A helical minibinder against an Asgard DUF1684 protein

The target was a DUF1684 domain-containing protein from the Asgard archaea.

Target sequence: MNYEDMVLKAREEKDKFFRSHPYSPLTTEQKRNFKGLNYFEPDISYRYEVEIKKYEDQRKVSIRTSKGTVQDYIRWGFIEFERDGKINILSVFKQEGENYFFIPFKDKTTGKETYSAGRYIEVEDLGDNIYLLDFNFAYNPYCAYNDNWVCPLTPFENTLEIAIEAGEKKFHE

The site took in an N-terminal helix bearing Met6, Ala10, Glu13 and Phe17, strands bearing Phe102, Tyr120 and Glu124, and loops bearing Tyr23, Glu122 and much of the stretch from Phe137 to Pro152. The binder had 68 residues, with two helices joined by a loop.

Starting binder: QEEVSEEELIKPLLRMFIQMFLQMLRFTYYDGENNEEFWEIIKEFFQYMLDLLKKFKDEEEEEDEEDE

Computed backbone of the complex, before any changes:
């Protein structure tokens, strides 16, 4: 199976879940009208292998949510990747007691082709402090679909100055 | 030509479903903490993930049998 087919197969399985599963984030009416999530075409050039560098001052930060509450995170470290002649930087966050990184981001597609409040992405541990960062798997917060969800908002520091033309596109026109 | 192993496909799928699970948990946990519906949601997501893993394992075994 080549890379493009792998991405498309993963998207197909997500669509099946969204369309019919009882715990789909979509409302009953949305499921009835569901024709699949919208994506940029798979593009392997948005697949990076990166290191995560710890901040010296891993301080706690409060990230506001879509409903005006706050969630506390540890501003743990950052990743760097090169694109469009720039070194791009994203801070990575953890909640206390969690063993995975939370990486909300905005970019030049935000509010145009992609959800106006930004998207999320996770990294995969490849060993030796190397992580897979693949924007073809960037995804919408559930708040992009309807108002039933509480979603952390993107910190301003995670606003990229480039267009990430990969991953999930906006759900609503 | 770069081929993607089944393990490389399984991990992104698991990550996507874990992402969906964590978003569900954050909403349910935040608004409906410690109710019986919460534990049913967790069980349903784990069962769905297990079923998906079995599906891809079965496909991998079929490919291996054809290579004799």
């Amino acid at each position: 199976m080549n890379y493009e087919d792998m991405v498309l197969k993963a998207r197909e399985e997500k669509d099946k879940f969204f369309r019919s599963h009882p715990y789909s984030p979509l409302t009953t009416e949305q499921k009835r009208n569901f024709k699949g999530l919208n994506y940029f075409e798979p593009d392997i050039s948005y697949r990076y292998e990166v290191e995560i560098k710890k901040y010296e001052d891993q301080r706690k930060v409060s990230i506001r949510t879509s409903k005006g509450t706050v969630q506390d995170y540890i501003r743990w470290g950052f990743i760097e990747f090169e694109r469009d002649g720039k070194i791009n930087i994203l801070s990575v966050f953890k909640q206390e007691g969690e063993n995975y990184f939370f990486i909300p981001f905005k970019d030049k597609t935000t509010g145009k082709e992609t959800y106006s409040a930004g998207r999320y992405i996770e990294v995969e541990d490849l060993g030796d402090n190397i992580y897979l960062l693949d924007f073809n798997f960037a995804y919408n917060p559930y708040c992009a679909y309807n108002d039933n969800w509480v979603c952390p908002l993107t910190p301003f520091e995670n606003t990229l100055e480039i267009a990430i033309e990969a991953g999930e596109k906006k759900f609503h026109e | 030509q770069e081929e993607v192993s089944e393990e490389e496909l399984i991990k992104p799928l698991l990550r996507m479903f874990i992402q969906m699970f964590l978003q569900m948990l954050r909403f349910t946990y935040y608004d409906g903490e410690n109710n019986e519906e919460f534990w049913e949601i967790i069980k349903e997501f784990f069962q769905y993930m297990l079923d998906l893993l079995k599906k891809f394992k079965d496909e991998e075994e079929e490919e291996d049998e054809e290579d004799e």

All structures and all shifts in binding described here were computed, and none was checked by experiment. Each mutant was made from, and compared with, the best design up to that point, called the baseline. Swaps always refer to the binder. The first baseline could not be placed reliably on the target.

1. L13A+R15S+F45V+Y48E changed two residues in each helix, none with known contacts. Computed binding went down, and the mutant was dropped. It too lacked a reliable placement, so contacts offered no explanation, although three of the swaps removed considerable hydrophobic surface.

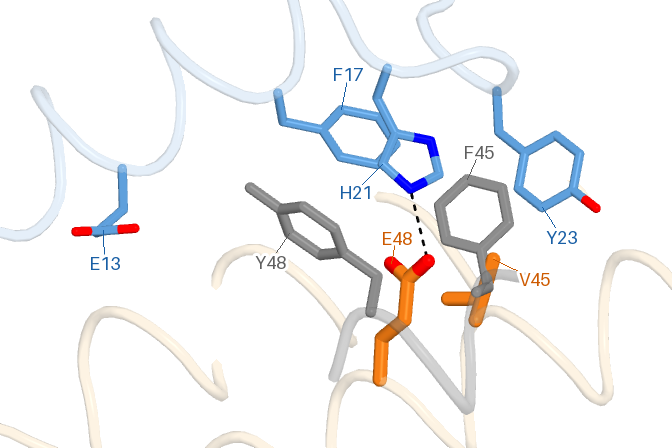
Binder swaps Y48E and F45V with target Glu13, Phe17, His21 and Tyr23; in the close-ups, old side chains are gray, new ones orange and target residues blue. The close-ups each come from a single predicted structure, whose polar contacts are dashed; the discussion ignores those that don't recur across predictions.

2. K11S+Q19N shortened two polar side chains in the first helix, whose partners were likewise unknown. Predicted binding stayed about level, and the starting design remained the baseline. The binder still had no settled position.

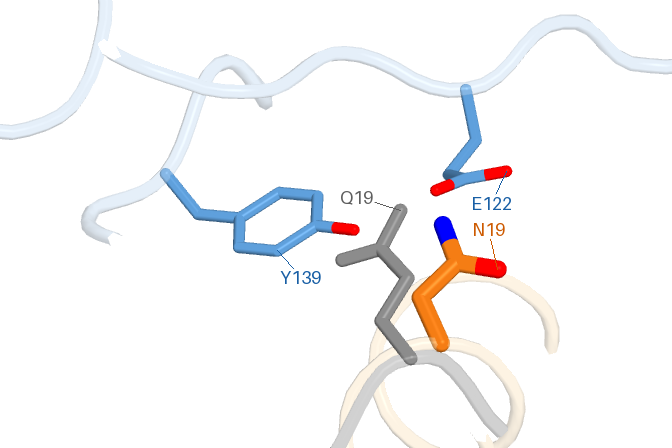
Binder swap Q19N with target Glu122 and Tyr139.

3. E2I+V4I+F17L+F27M altered the N-terminal tail, the first helix and the connecting loop, again without known contacts. Computed binding was essentially unchanged, and the swaps were set aside. This mostly hydrophobic reshuffling left the placement uncertain.

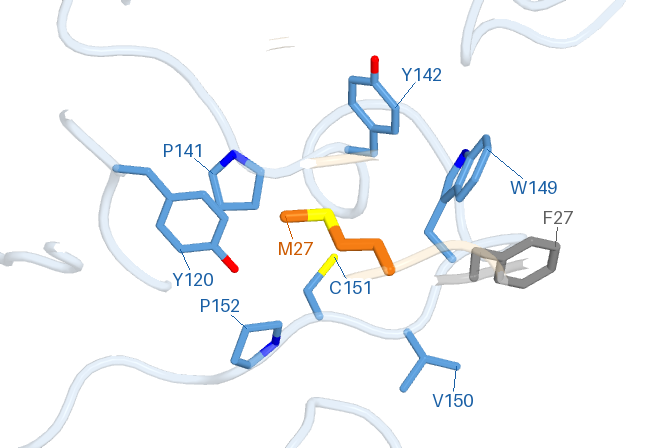
Binder swap F27M with target Tyr120, Tyr142, Trp149 and Cys151.

4. L22R put a positive charge in the first helix, in place of a leucine with no established partner. The swap was predicted to strengthen binding and became the baseline. The binder now had a defined position, with its Arg22 lying against target Tyr100 and forming a salt bridge to target Glu122. Arginine can rest on an aromatic ring while pairing with a carboxylate, and that double fit probably helped to anchor the helix.

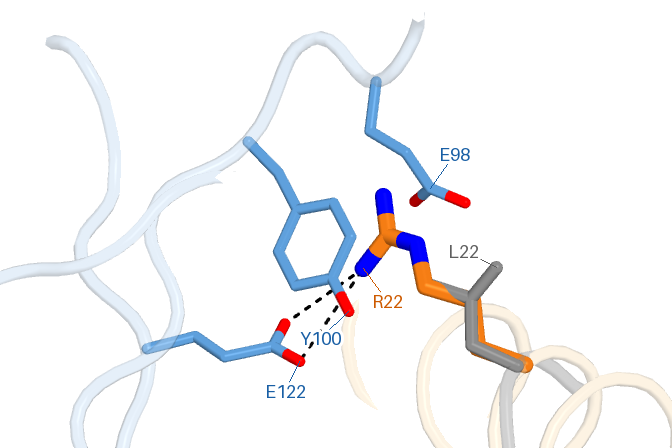
Binder swap L22R with target Glu98, Tyr100 and Glu122.

5. E2R+E7D+F27D+L52V came next. Binder Glu2 had made a backbone hydrogen bond to target Tyr3, and Glu7 had no lasting partner. Binder Phe27 had touched target Val150 and Pro152, bonding to the former's backbone, while Leu52 had grazed target Glu13. Computed binding went up, and all four swaps were kept. Binder Asp27 hydrogen-bonded to the backbone of target Tyr142 and touched Cys151, Val52 rested on target Glu13, and positions 2 and 7 made no persistent contact. Binder Gln19, Gln23 and Arg26 also gained hydrogen bonds. This richer polar network may explain the gain, but no single swap could be credited.

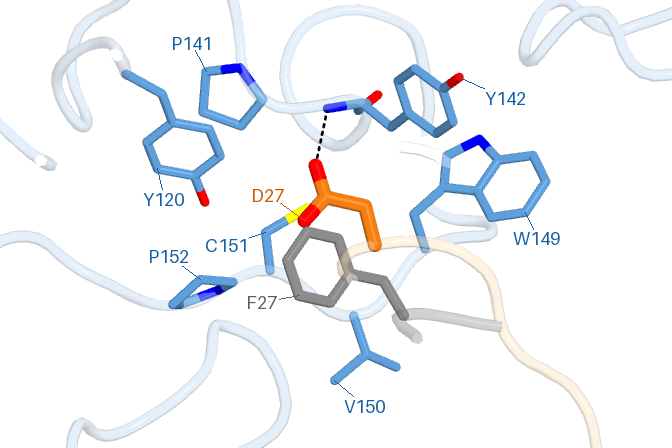
Binder swap F27D with target Tyr120, Tyr142, Val150 and Cys151.

6. L13P+R15E replaced a leucine resting on target Ala10 and Glu13, and an arginine that paired with target Glu124 and touched Phe137. The pair was predicted to destabilize the complex and was discarded. Binder Pro13 lost those contacts, and Glu15 faced the like charge of target Glu124. Charge repulsion and a proline within a helix were both plausible causes.

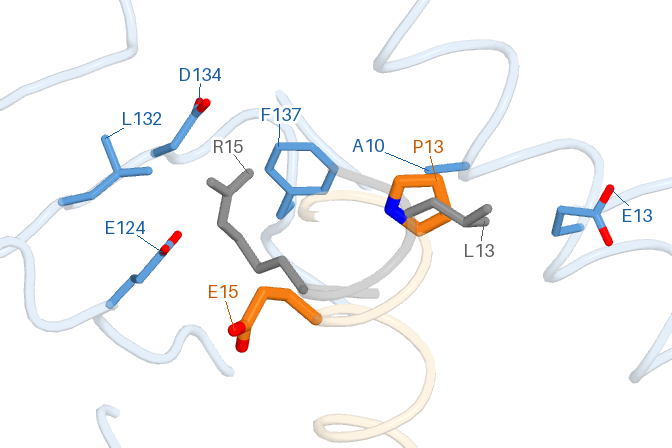
Binder swaps R15E and L13P with target Ala10, Glu13, Glu124 and Phe137.

7. R22V+D27H+E40Q+V52R changed the binder arginine paired with target Glu122, the aspartate bonded to target Tyr142, a glutamate skimming target Tyr23 and the valine on target Glu13. Computed binding went down, so the baseline stood. Binder Val22 made no lasting contact, His27 lay against target Trp149, and Gln40 changed little. Binder Arg52 paired with target Glu13 but approached the positive Lys16. Both binder Arg22 and Arg26 had lost their bridges to target Glu122, which probably outweighed the new one.

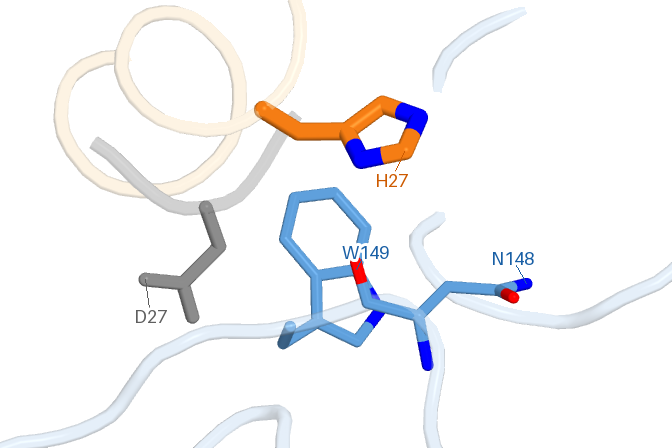
Binder swap D27H with target Asn148 and Trp149, the old binder overlaid on the new pose.

8. L13F+I41V+F45Q+F56L altered four hydrophobic contacts: binder Leu13 with target Ala10 and Glu13, Ile41 with target Tyr23, Phe45 with target Phe17, and Phe56 with target Lys9. The set was predicted to diminish binding and was not kept. Binder Phe13 shifted to target Lys9 and Ala10, Gln45 touched target Tyr23, and Val41 and Leu56 lost contact. Binder Tyr48 also left target Phe17, suggesting that the second helix had loosened.

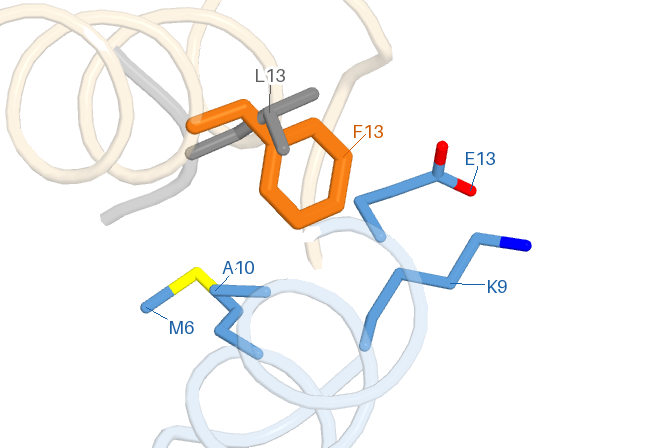
Binder swap L13F with target Met6, Lys9, Ala10 and Glu13.

9. R26H+D27S+E40K+Y48V included binder Arg26, which had touched target Phe102 and Pro152, paired with Glu122, and hydrogen-bonded to Tyr139 and Gln71. Binder Asp27 had bonded to target Tyr142, Glu40 had skimmed target Tyr23, and Tyr48 had rested on target Phe17 and His21. Computed binding fell sharply, and the mutant was rejected. It could no longer be placed reliably, perhaps because several anchors had gone at once.

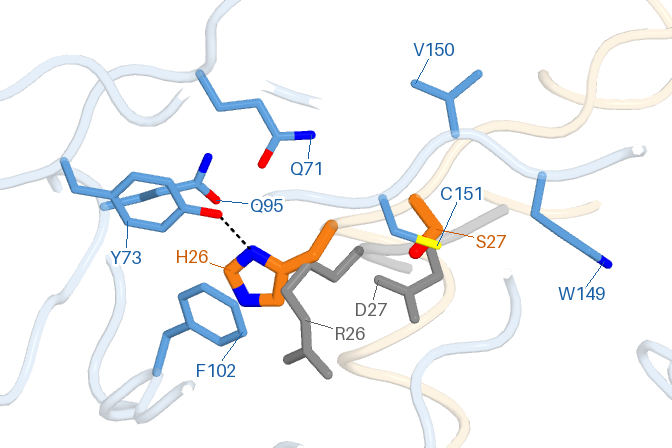
Binder swaps R26H and D27S with target Gln71, Phe102, Val150 and Cys151.

10. R15K+Y30E exchanged the arginine on target Glu124 and Phe137, and a loop tyrosine with no regular partner. These swaps were predicted to boost binding and entered the baseline. Binder Lys15 kept only the contact with target Phe137. Binder Glu30 formed a salt bridge with target Lys67 and a backbone hydrogen bond with Asn148, while binder Thr28 paired backbones with target Val150. Firmer attachment of the loop seemed the likelier cause, although neither swap was tested alone.

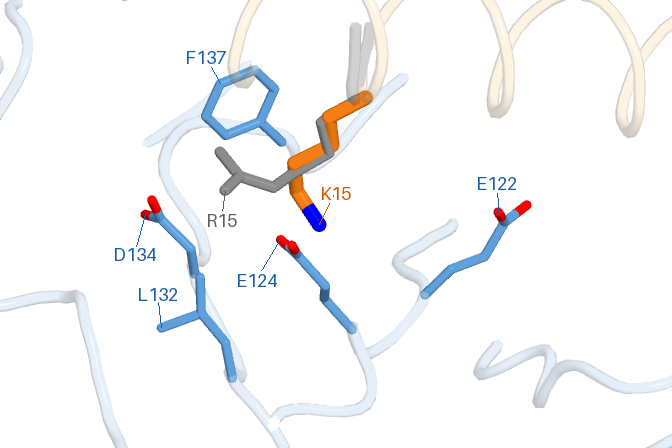
Binder swap R15K with target Glu122, Glu124 and Phe137.

11. L9F+Q19F+M20F+Y48R introduced three phenylalanines and an arginine. Binder Leu9 had touched target Met1 and Met6, and Gln19 had met target Tyr139 and the backbone of Phe137. Binder Met20 had lain on target Lys14 and Phe17, and Tyr48 on target Phe17 and His21. The mutant was predicted to weaken binding greatly and was abandoned. No reliable placement remained. Three rigid rings may have crowded the first helix's binding face, though the lost tyrosine could also have mattered.

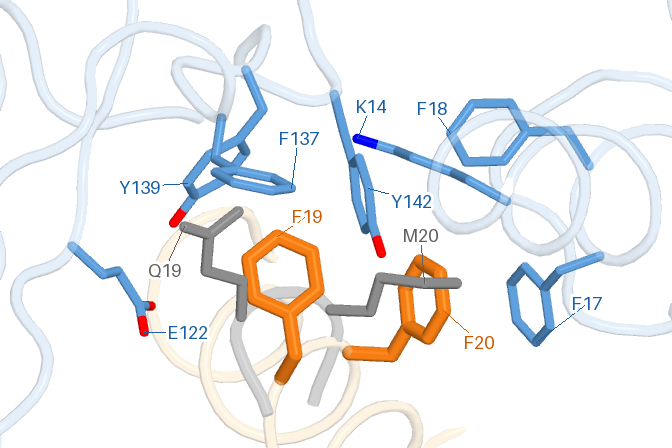
Binder swaps M20F and Q19F with target Lys14, Phe17, Phe137 and Tyr139.

12. K11R+P12V+F45I+F56H replaced an unengaged lysine, a proline on target Met6, and phenylalanines on target Phe17 and Glu13, respectively. The combination was predicted to stabilize the complex and was carried forward. Binder Arg11 paired with target Glu124, Val12 touched target Met6 and Phe137, Ile45 touched target Phe17 and Tyr23, and His56 hydrogen-bonded to target Glu13. Better partners for the two glutamates may have helped, as may removing a helical proline, but their shares could not be separated.

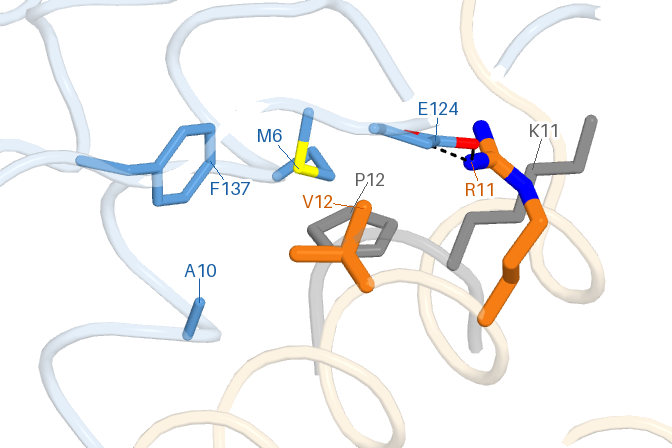
Binder swaps P12V and K11R with target Met6, Ala10, Glu124 and Phe137.

13. E3D+Y29N+I41M+I45E changed a glutamate grazing the target's N-terminus, a tyrosine on target Asn148 and Trp149, and the isoleucines on target Tyr23, of which Ile45 also touched target Phe17. Computed binding went down, and the baseline was retained. Binder Asp3 and Met41 kept similar contacts. Binder Asn29 bonded to the backbone of target Asn148 but left Trp149, and Glu45 touched only target Phe17. Polar groups were probably poor substitutes against these aromatic rings.

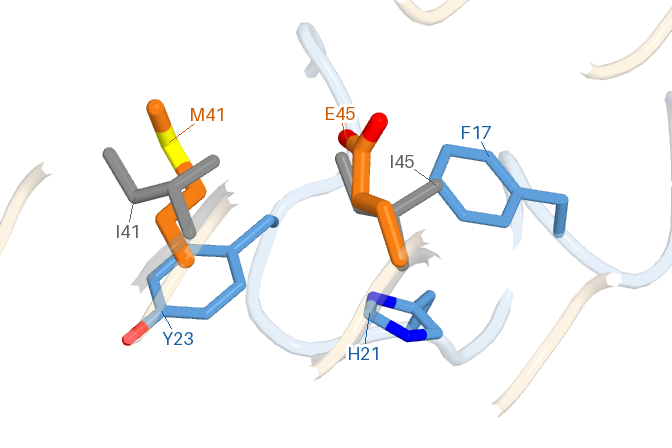
Binder swaps I45E and I41M with target Phe17, His21 and Tyr23.

14. L9W+K15Y+M24F+Y48W enlarged four side chains. Binder Leu9 had touched target Met1, Met6 and Lys9, and Lys15 had by now paired with target Glu124. Binder Met24 had rested on target Tyr142, and Tyr48 on target Phe17 and His21. The set was predicted to weaken binding and was dropped. Binder Trp9, Tyr15 and Phe24 all reached more target residues, and Trp48 traded target His21 for Glu13. However, the salt bridge disappeared, and binder Glu6, Leu13 and Met16 each lost a contact, so the bulk may have displaced neighbors.

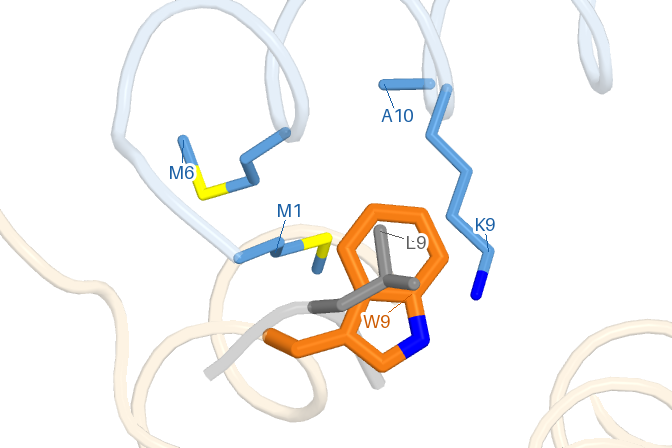
Binder swap L9W with target Met1, Met6, Lys9 and Ala10.

15. Q1N shortened the binder's first residue, which had no lasting partner. Computed binding hardly moved, and the swap was not adopted. Binder Asn1 only brushed target Glu4 and Ile44, as might be expected of a loose chain end.

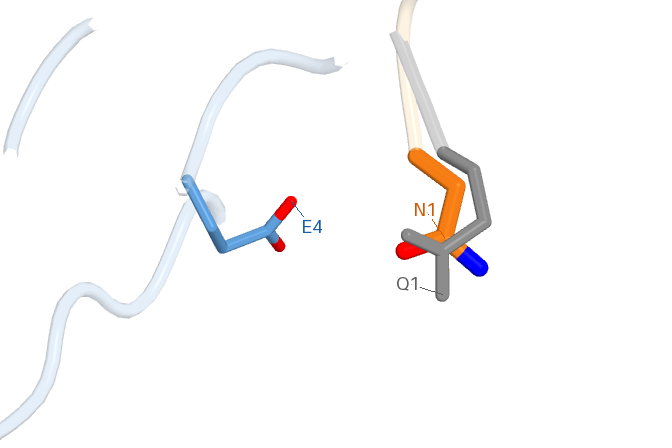
Binder swap Q1N with target Glu4.

16. L9T+R26N+D27Q+Y48E replaced the leucine on target Met1, Met6 and Lys9, the arginine paired with target Glu122, the aspartate bonded to target Tyr120 and Tyr142, and the tyrosine on target Phe17 and His21. The swaps were predicted to diminish binding and were discarded. Binder Thr9 kept only target Met6, Glu48 lost contact, and Gln27 bonded to the backbones of target Tyr142 and Val150. Binder Asn26 bonded to target Gln71 and Tyr100 but gave up the salt bridge and the packing against target Phe102, Tyr120 and Pro152. The new hydrogen bonds apparently did not repay these losses.

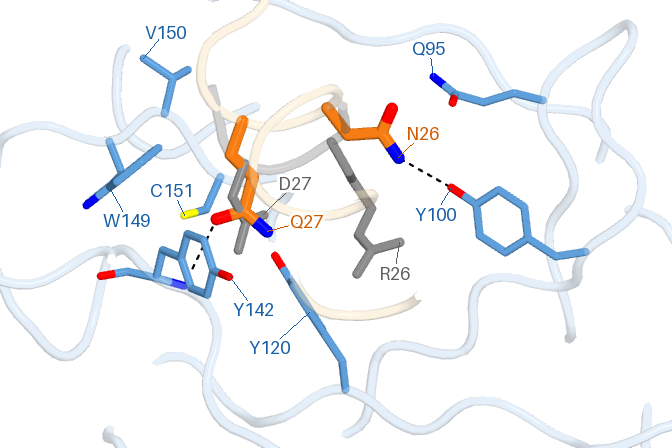
Binder swaps D27Q and R26N with target Tyr100, Tyr120, Tyr142 and Val150.

17. Q1N+I45F combined the terminal swap with a return to phenylalanine where isoleucine had touched target Phe17 and Tyr23. Computed binding went up, and both were kept. Binder Asn1 only grazed target Asn2, and Phe45 lay against target Phe17 alone. Because Q1N had made little difference by itself, I45F probably supplied the gain, perhaps through closer ring-to-ring packing.

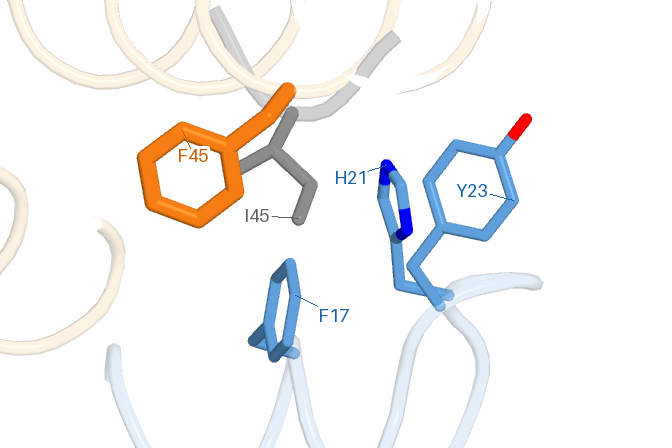
Binder swap I45F with target Phe17, His21 and Tyr23.

18. N1K+L13K put lysines in place of the asparagine grazing target Asn2 and the leucine on target Ala10 and Glu13. The pair was predicted to destabilize the complex and was rejected. Binder Lys1 had no lasting partner. Binder Lys13 formed a salt bridge with target Glu13 but left Ala10, and binder His56 lost its hydrogen bond to that glutamate. The new charge may have displaced an existing partner while sacrificing a nonpolar fit.

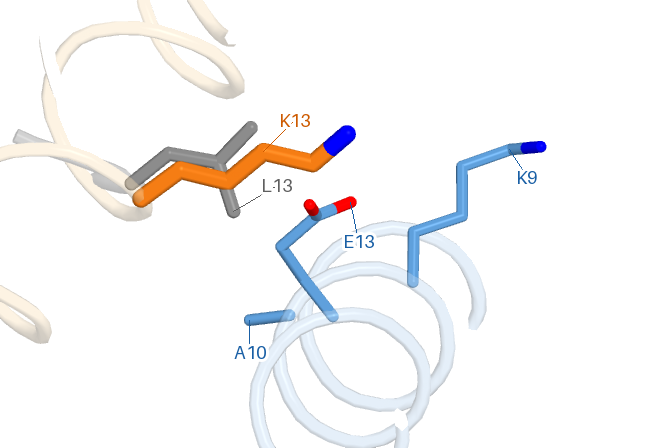
Binder swap L13K with target Lys9, Ala10 and Glu13.

Mutant 17 was the best design overall, with far stronger predicted binding than the start and a confidently modelled interface.

Final binder: NREVSEDELIRVLLKMFIQMFRQMLRDTYEDGENNEEFWEIIKEFFQYMLDVLKKHKDEEEEEDEEDE

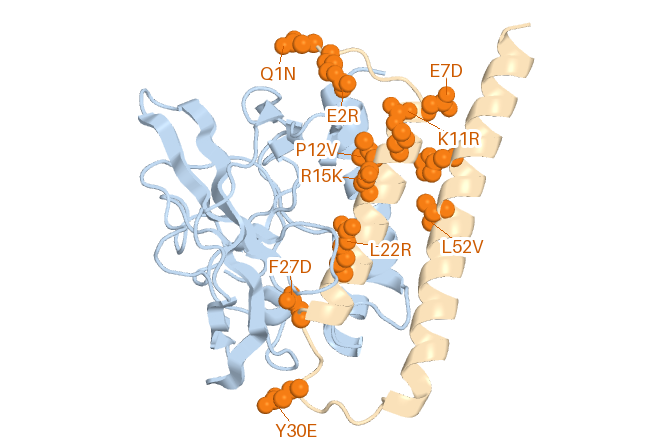
The final complex, with the target pale blue, the binder pale orange and side chains that differ from the start shown as orange spheres.

The predictions favored a polar core supported by well-fitted hydrophobic contacts. Arginines at binder positions 22 and 26 paired with target Glu122 while lying against aromatic rings, and the first had support from a single swap. In the binder's loop, Asp27 bonded to the backbone of target Tyr142, Thr28 paired backbones with target Val150, Tyr29 covered target Trp149, and Glu30 met target Lys67.

Along the target's N-terminal helix, the models favored medium-sized nonpolar side chains at binder positions 9, 12, 13, 16 and 20, and a hydrogen-bonding histidine at 56. Binder Phe45 and Tyr48 suited target Phe17, as Ile41 suited target Tyr23. Every mutant that replaced binder Leu13, Arg26 or Tyr48 had weaker computed binding, though always with other swaps present. With the same caution, the predictions argued against an acid facing target Glu124, proline within the first helix, several added bulky rings, and polar replacements for the side chains covering the target's aromatic patches.